This site on a putative pre-16S rRNA nuclease from Mycobacteriales poses a problem of mixed chemistry. A binder has to cover nonpolar side chains spread over a strand, loops and helices, while accommodating the acidic and basic groups around them.

Target sequence: MTPAAAGRPGRVLGIDVGSVRIGVAVCDPDRILATPVETVTRTPGGSADVDRITALTGEYEAVAVVIGMPRTLRNTAGPAADAARSFGTAIAESIAPVPVEYFDERFTTVTAQQALRASGRSVKSSRGVIDQAAAVAILQGWLDAGR

Starting binder, a 94-residue minibinder: SFEERFKRFQNIMRDLMKENRKNSKNAEIIRDFELAIVIFYLAYQEKEEKGDDDDEDVEAGLKYLKIKAKRFEKVFPDADYDFLFEYIEFYKKQ

Here is the predicted structure of the unmutated complex.
Amino acid sequence: MTPAAAGRPGRVLGIDVGSVRIGVAVCDPDRILATPVETVTRTPGGSADVDRITALTGEYEAVAVVIGMPRTLRNTAGPAADAARSFGTAIAESIAPVPVEYFDERFTTVTAQQALRASGRSVKSSRGVIDQAAAVAILQGWLDAGR
Amino acid sequence: SFEERFKRFQNIMRDLMKENRKNSKNAEIIRDFELAIVIFYLAYQEKEEKGDDDDEDVEAGLKYLKIKAKRFEKVFPDADYDFLFEYIEFYKKQ
């Protein structure tokens, strides 16, 4: 535990959970601006993805992890919401007592995909960019909401 | 370097956001512009790492960036635009 952390809100990780890849973003200790970190490959049947997020949480000394949720979180319809919830539970257990929070993606995450789609380009060629850009948008939206 | 320019961009945008985060319209404009630069930066890095057909991602990022830069410039006329234009031109140059 560093003495400097007591005087500041602290860094937060933002996460966009996909079926194949996870986008990761982080903010400054004053919680002003989100920036991209990396894309993490999902590991069905293993824990390498959870382990990587746990390592990043430690590396950045993050005081919270924010996970983007599709706008149907309460209605839990569809695999994206299920995947985010399952991953969030695994992360919460791995990083305790660092909290995991969920943030509604409706207001912040659609823009990156819309920009890439507007160009007429294939989903395949934009995978890494979309994941990290979505994570930045999620985390920045969370920061802007006064968190 | 491209990464150094991105870090300087991050600092500029962080300072502006700090001053404007309570103004929801200004915060949205800053957030949109930052996202456009993030998309552009990431597309460039993927092109450099893979050396494959990621030019479409860079072109889409640049198109999106131009739209958001126009909105940003209208609201923040005193921002360091010499750097921002240099950042954009750095990639476009071959």
């Amino acid at each position: 535990m560093t003495p400097a952390a007591a005087g500041r809100p602290g860094r937060v990780l933002g996460i966009d959970v996909g079926s194949v890849r996870i986008g990761v973003a982080v903010c400054d200790p004053d919680r002003i601006l989100a920036t991209p970190v990396e894309t993490v490959t999902r590991t069905p049947g293993g824990s390498a993805d959870v382990d990587r997020i746990t390592a990043l949480t430690g590396e950045y000394e993050a005081v919270a992890v924010v996970i983007g949720m599709p706008r149907t979180l309460r209605n839990t319809a569809g695999p994206a919401a299920d995947a985010a919830r399952s991953f969030g539970t695994a992360i919460a257990e791995s990083i305790a007592p660092v909290p995991v929070e969920y943030f509604d993606e409706r207001f912040t995450t659609v823009t990156a995909q819309q920009a890439l789609r507007a160009s007429g380009r294939s989903v395949k060629s934009s995978r890494g960019v979309i994941d990290q850009a979505a994570a930045v948008a999620i985390l920045q939206g969370w920061l802007d909401a006064g968190r | 370097s491209f990464e150094e320019r991105f870090k300087r961009f991050q600092n500029i945008m962080r300072d502006l956001m700090k001053e404007n985060r309570k103004n929801s319209k200004n915060a949205e404009i800053i957030r949109d512009f930052e996202l456009a630069i993030v998309i552009f930066y990431l597309a460039y890095q993927e092109k450099e790492e893979k050396g494959d057909d990621d030019d479409e991602d860079v072109e889409a990022g640049l198109k999106y960036l131009k739209i958001k830069a126009k909105r940003f410039e209208k609201v923040f006329p005193d921002a360091d635009y010499d750097f921002l234009f240099e950042y954009i031109e750095f990639y476009k140059k071959q």

All structures and binding effects described here were computed, with a model scoring each interface, and none was measured. Each candidate was compared with the template, meaning the best design up to that point.

## Candidate 1

The swaps were R14→Y + I39→T. In the binder's first helix, R14 lay against target D28, I32 and L33, and in the second, I39 touched target A112. The predicted effect was neutral. Y14 kept all three neighbors and hydrogen-bonded to D28, while T39 still reached A112, so the new side chains apparently did much the same work.

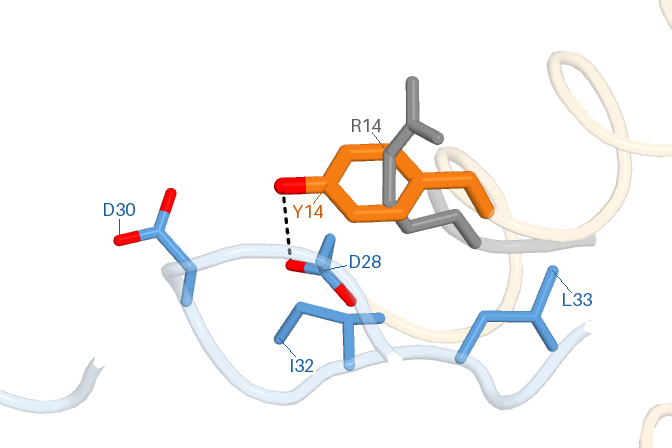
R14→Y near target D28, I32 and L33, with the old side chain gray, the new one orange and target residues blue. Dashes in these pictures mark polar contacts in a single prediction; the description keeps to bonds found in a majority of the models.

## Candidate 2

D32→E + A43→T altered the second helix, where D32 had no stable target partner and A43 only grazed target V129. The modelled interaction got stronger, and this became the template. E32 also lacked a partner and T43 still only grazed V129, so the contacts did not explain the gain, and neither swap could be credited alone.

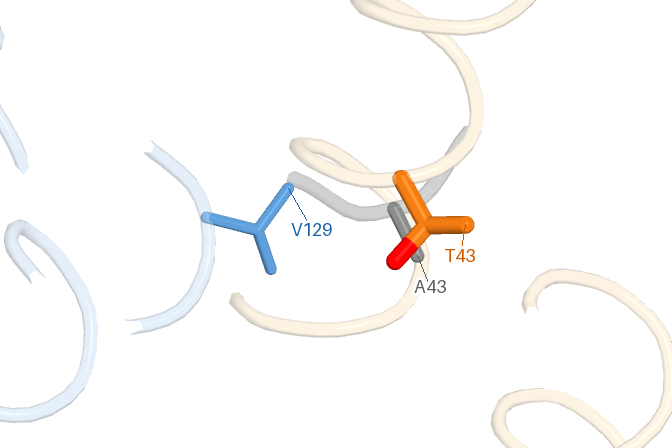
A43→T beside target V129.

## Candidate 3

M17→I replaced a first-helix methionine resting on target I32. The result was inferior by the score. I17 still met I32, but binder L35 lost target A133, even as binder T43 gained a hydrogen bond to target R121. A rigid, beta-branched side chain may have fitted less well than flexible methionine.

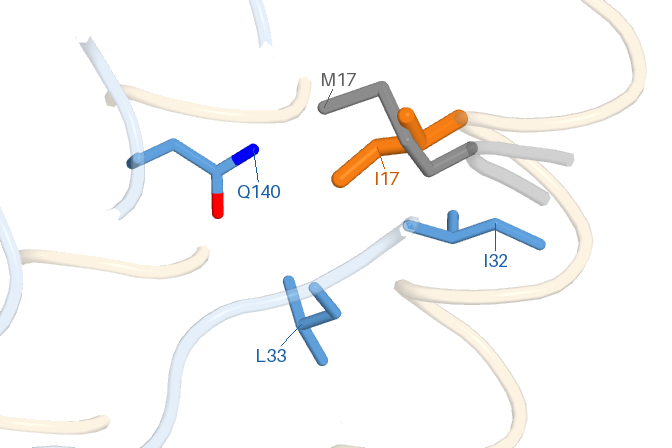
M17→I with target I32, L33 and Q140.

## Candidate 4

R14→Y was tested alone, at the position covering target D28, I32 and L33. Predicted binding was essentially unchanged. Tyrosine touched the same residues, this time without a hydrogen bond, suggesting that coverage mattered more here than positive charge.

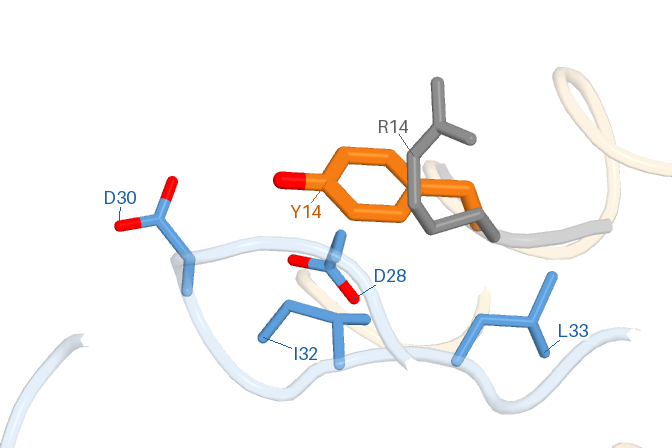
R14→Y beside target D28, D30, I32 and L33.

## Candidate 5

E46→S shortened a second-helix residue that leaned on target V129. The modelled interaction held level. Serine hardly reached V129, while binder I39 picked up target L116. The glutamate's packing was probably worth little, or was compensated.

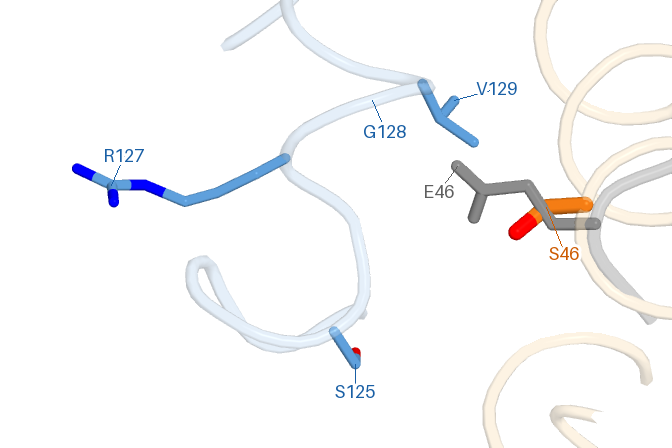
E46→S near target S125, R127 and V129.

## Candidate 6

In R14→Y + R31→E, the first-helix swap was joined by a charge reversal in the second helix, where binder R31 touched target Q140 and formed a salt bridge with D144. The score showed no real difference. Y14 kept the usual neighbors. E31 stayed on Q140, close to the like-charged D144, and paired with target R147, which may have offset the lost bridge.

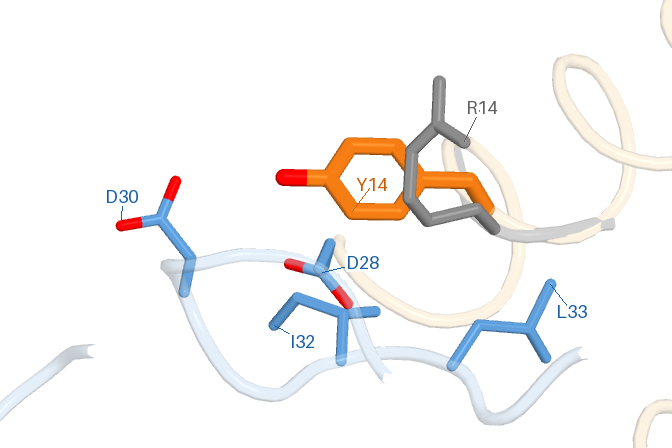
R14→Y, one of the two swaps, with target D28, I32 and L33.

## Candidate 7

M13→Q + R31→Y changed a first-helix methionine that brushed target L33 and the arginine paired with target D144. The predicted effect was strongly negative. The model could not place the binder reliably, leaving no new contacts to interpret. Losing the salt bridge had been tolerated in candidate 6, so the tyrosine ring or a polar residue at 13 seemed a likelier cause.

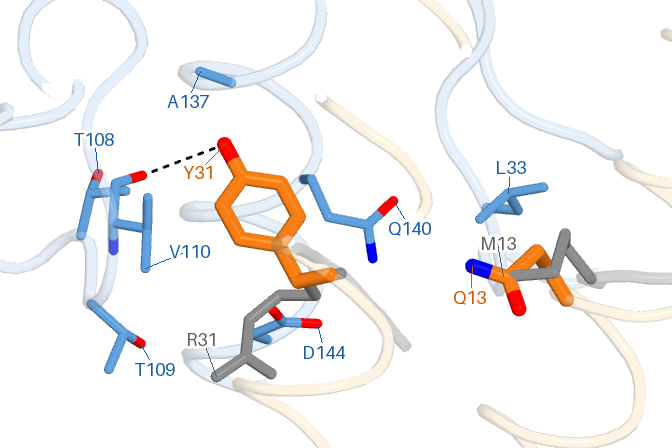
R31→Y + M13→Q with target L33, Q140 and D144.

## Candidate 8

R31→E + E34→N involved two second-helix residues: R31 on target Q140 and D144, and E34 on target L33. This candidate was superior by the score and became the template. E31 kept Q140 despite the nearby D144, and N34 kept L33. Binder R21 gained packing and a backbone hydrogen bond with target R147, and binder I39 reached target L116.

A neutral amide may suit the nonpolar L33 better than a carboxylate does. However, E34→N was never tested alone, so the gain belonged to the pair.

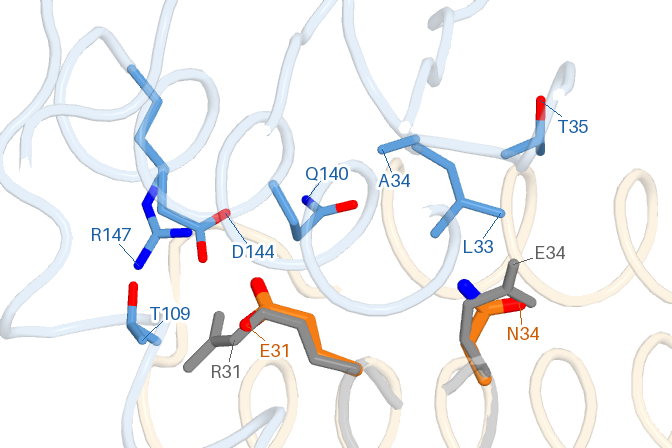
R31→E + E34→N with target L33, Q140, D144 and R147.

## Candidate 9

K18→R + Y91→K combined a first-helix position lying on target I32 with a fourth-helix one that had no lasting target contact. The predicted effect was negligible. R18 kept I32 and added a salt bridge to target D30, while K91 remained unengaged. An exposed ion pair competes with water, which may be why the bridge brought no evident benefit.

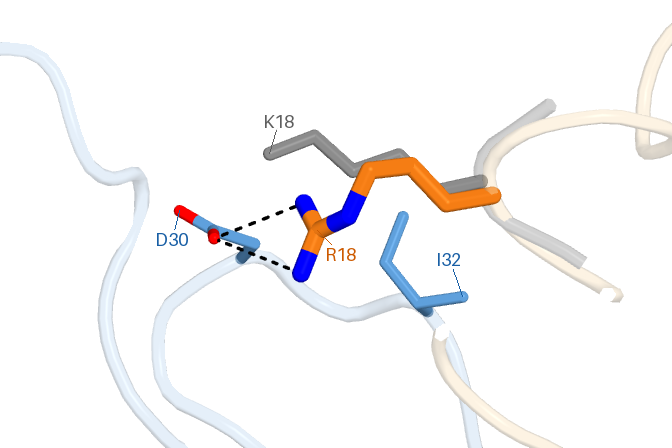
K18→R with target D30 and I32.

## Candidate 10

F6→L removed the first-helix ring that sat against target P36. The modelled interaction got weaker. L6 found no consistent partner, and binder L42 also lost P36. Aromatic rings stack well on proline, and leucine was probably too short to preserve this cluster.

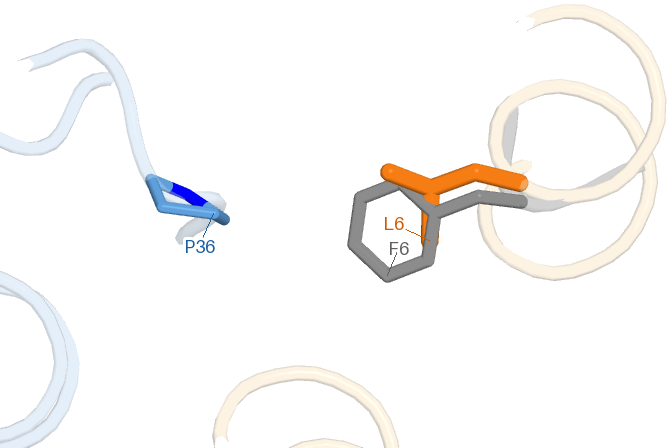
F6→L beside target P36.

## Candidate 11

E46→R reversed the charge of a residue that, in this template, formed a salt bridge with target R121. The candidate scored about level with the template. R46 lay against target S125 and hydrogen-bonded to its backbone, while binder T43 and D57 both lost R121. One set of polar contacts seemed to have been traded for another of similar value.

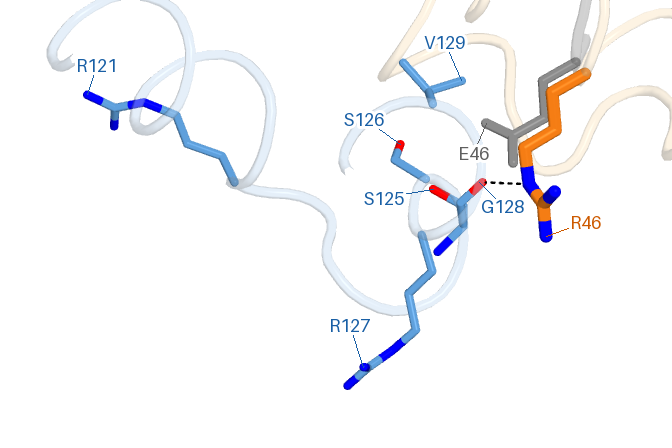
E46→R with target R121, S125 and R127.

## Candidate 12

V38→W + T43→N changed two second-helix residues, V38 against target P36 and T43 hydrogen-bonded to target R121. The predicted effect was negative. W38 spread over target T35 and P36, which lost their contacts with binder Q10 and F6, respectively. N43 touched target V129 instead of R121, and the bridge from binder E46 to R121 disappeared. Crowding by tryptophan was plausible, but either swap could have contributed.

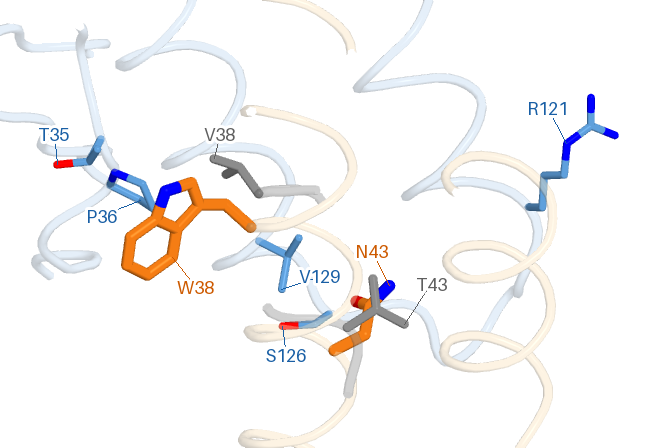
V38→W + T43→N with target T35, P36, R121 and V129.

## Candidate 13

E46→Y put an aromatic ring in place of the glutamate paired with target R121. The modelled interaction grew stronger, making this the template. Y46 packed against target R127. Binder I39 shifted from target A115 to A133, T43 traded its R121 hydrogen bond for V129, and binder D54 formed a salt bridge with target K124.

Since serine and arginine had made no difference, losing the acid was unlikely to be the explanation. The ring more probably offered a favorable face to the arginine side chain.

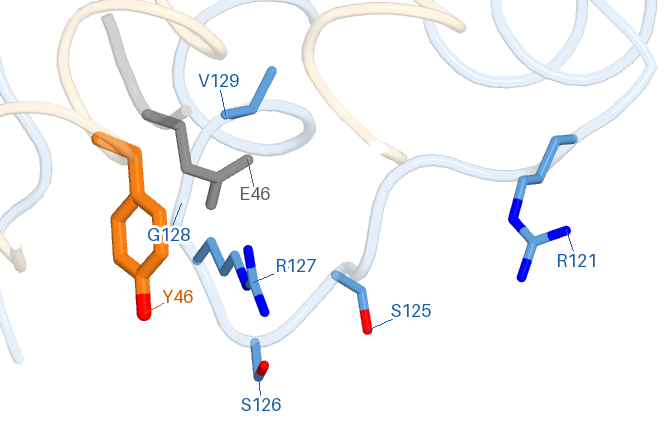
E46→Y with target R121, R127 and V129.

## Candidate 14

V38→W was made alone, enlarging the valine on target P36. It was far inferior by the score. W38 again covered T35 and P36, but the binder shifted, with F6 losing P36, Q10 losing T35 and T43 losing V129. Tryptophan alone was thus enough to harm the predicted interface, probably by wedging the first helix away from the target strand.

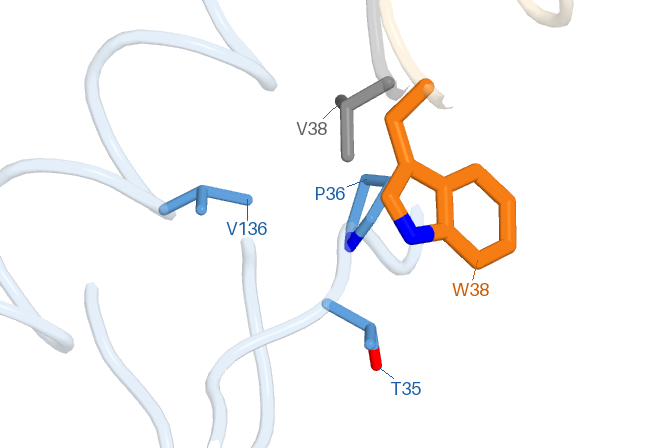
V38→W with target T35, P36 and V136.

## Candidate 15

R21→S shortened a binder loop residue that touched target I32 and R147, with a backbone hydrogen bond to the latter. The modelled interaction stayed much as it was. S21 made only glancing contact with R147, which suggested that these peripheral contacts were dispensable.

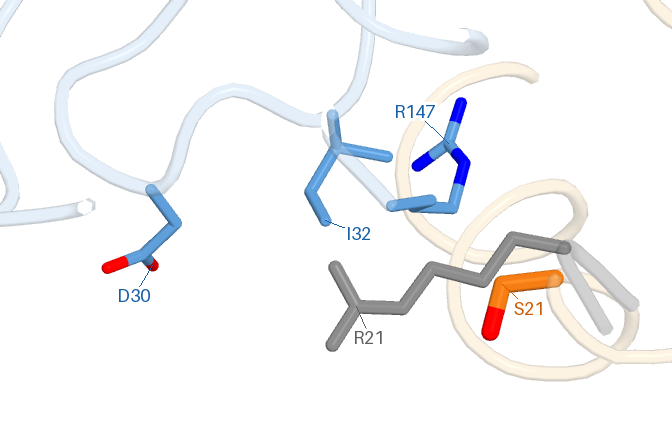
R21→S near target D30, I32 and R147.

## Candidate 16

K18→L replaced the first-helix lysine lying on target I32. No appreciable effect was predicted. Leucine kept that contact. With lysine, arginine and leucine all comparable, an aliphatic stretch against I32 appeared to suffice.

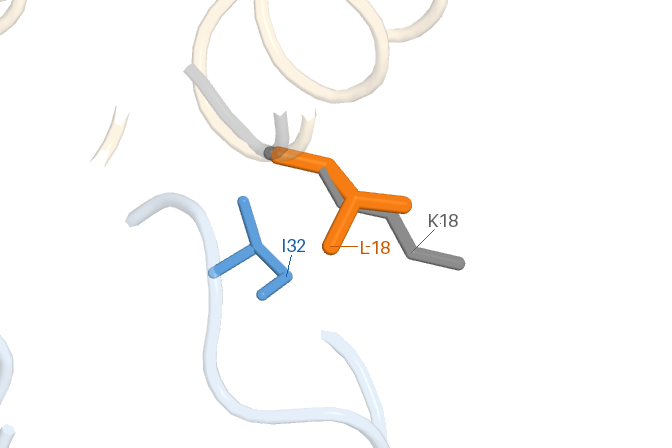
K18→L beside target I32.

## What the predictions favor

The best design was candidate 13, carrying R31→E + D32→E + E34→N + A43→T + E46→Y. It was far superior to the start by the score, and its interface was predicted with confidence.

Final sequence: SFEERFKRFQNIMRDLMKENRKNSKNAEIIEEFNLAIVIFYLTYQYKEEKGDDDDEDVEAGLKYLKIKAKRFEKVFPDADYDFLFEYIEFYKKQ

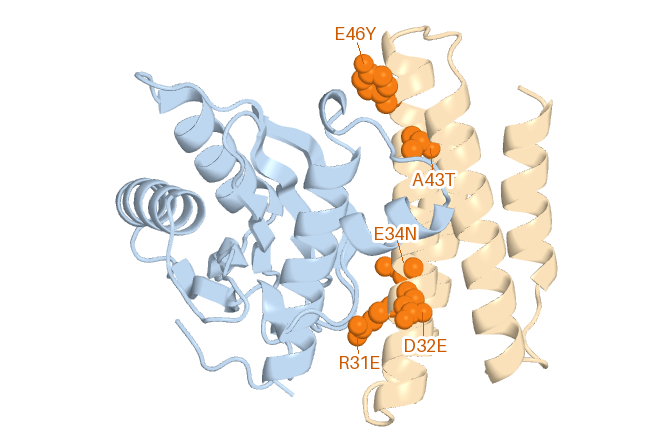
The final complex, with the target pale blue, the binder pale orange and the side chains that differ from the start as orange spheres.

The predictions favored a closely fitted cluster around target P36, with an aromatic ring at binder position 6 and a compact residue at 38, alongside L42. Flexible methionine was preferred to isoleucine at 17, against target I32. Binder L35 and I39 covered the nonpolar target residues L116, A133 and V136, though their requirements were not separately tested.

At the target's basic loop, tyrosine at binder position 46 was favored, facing R127. Binder D52, D54, E56 and D57 supplied untested salt bridges to target R121, K124 and R127. E31 with N34, and E32 with T43, were supported only as pairs, while binder positions 14, 18 and 21 tolerated the alternatives tried.

The predictions argued against tryptophan at 38, leucine at 6, isoleucine at 17 and the combination of Q13 with Y31. Overall, they favored preserving the fit around target P36 and I32 over adding salt bridges at the rim.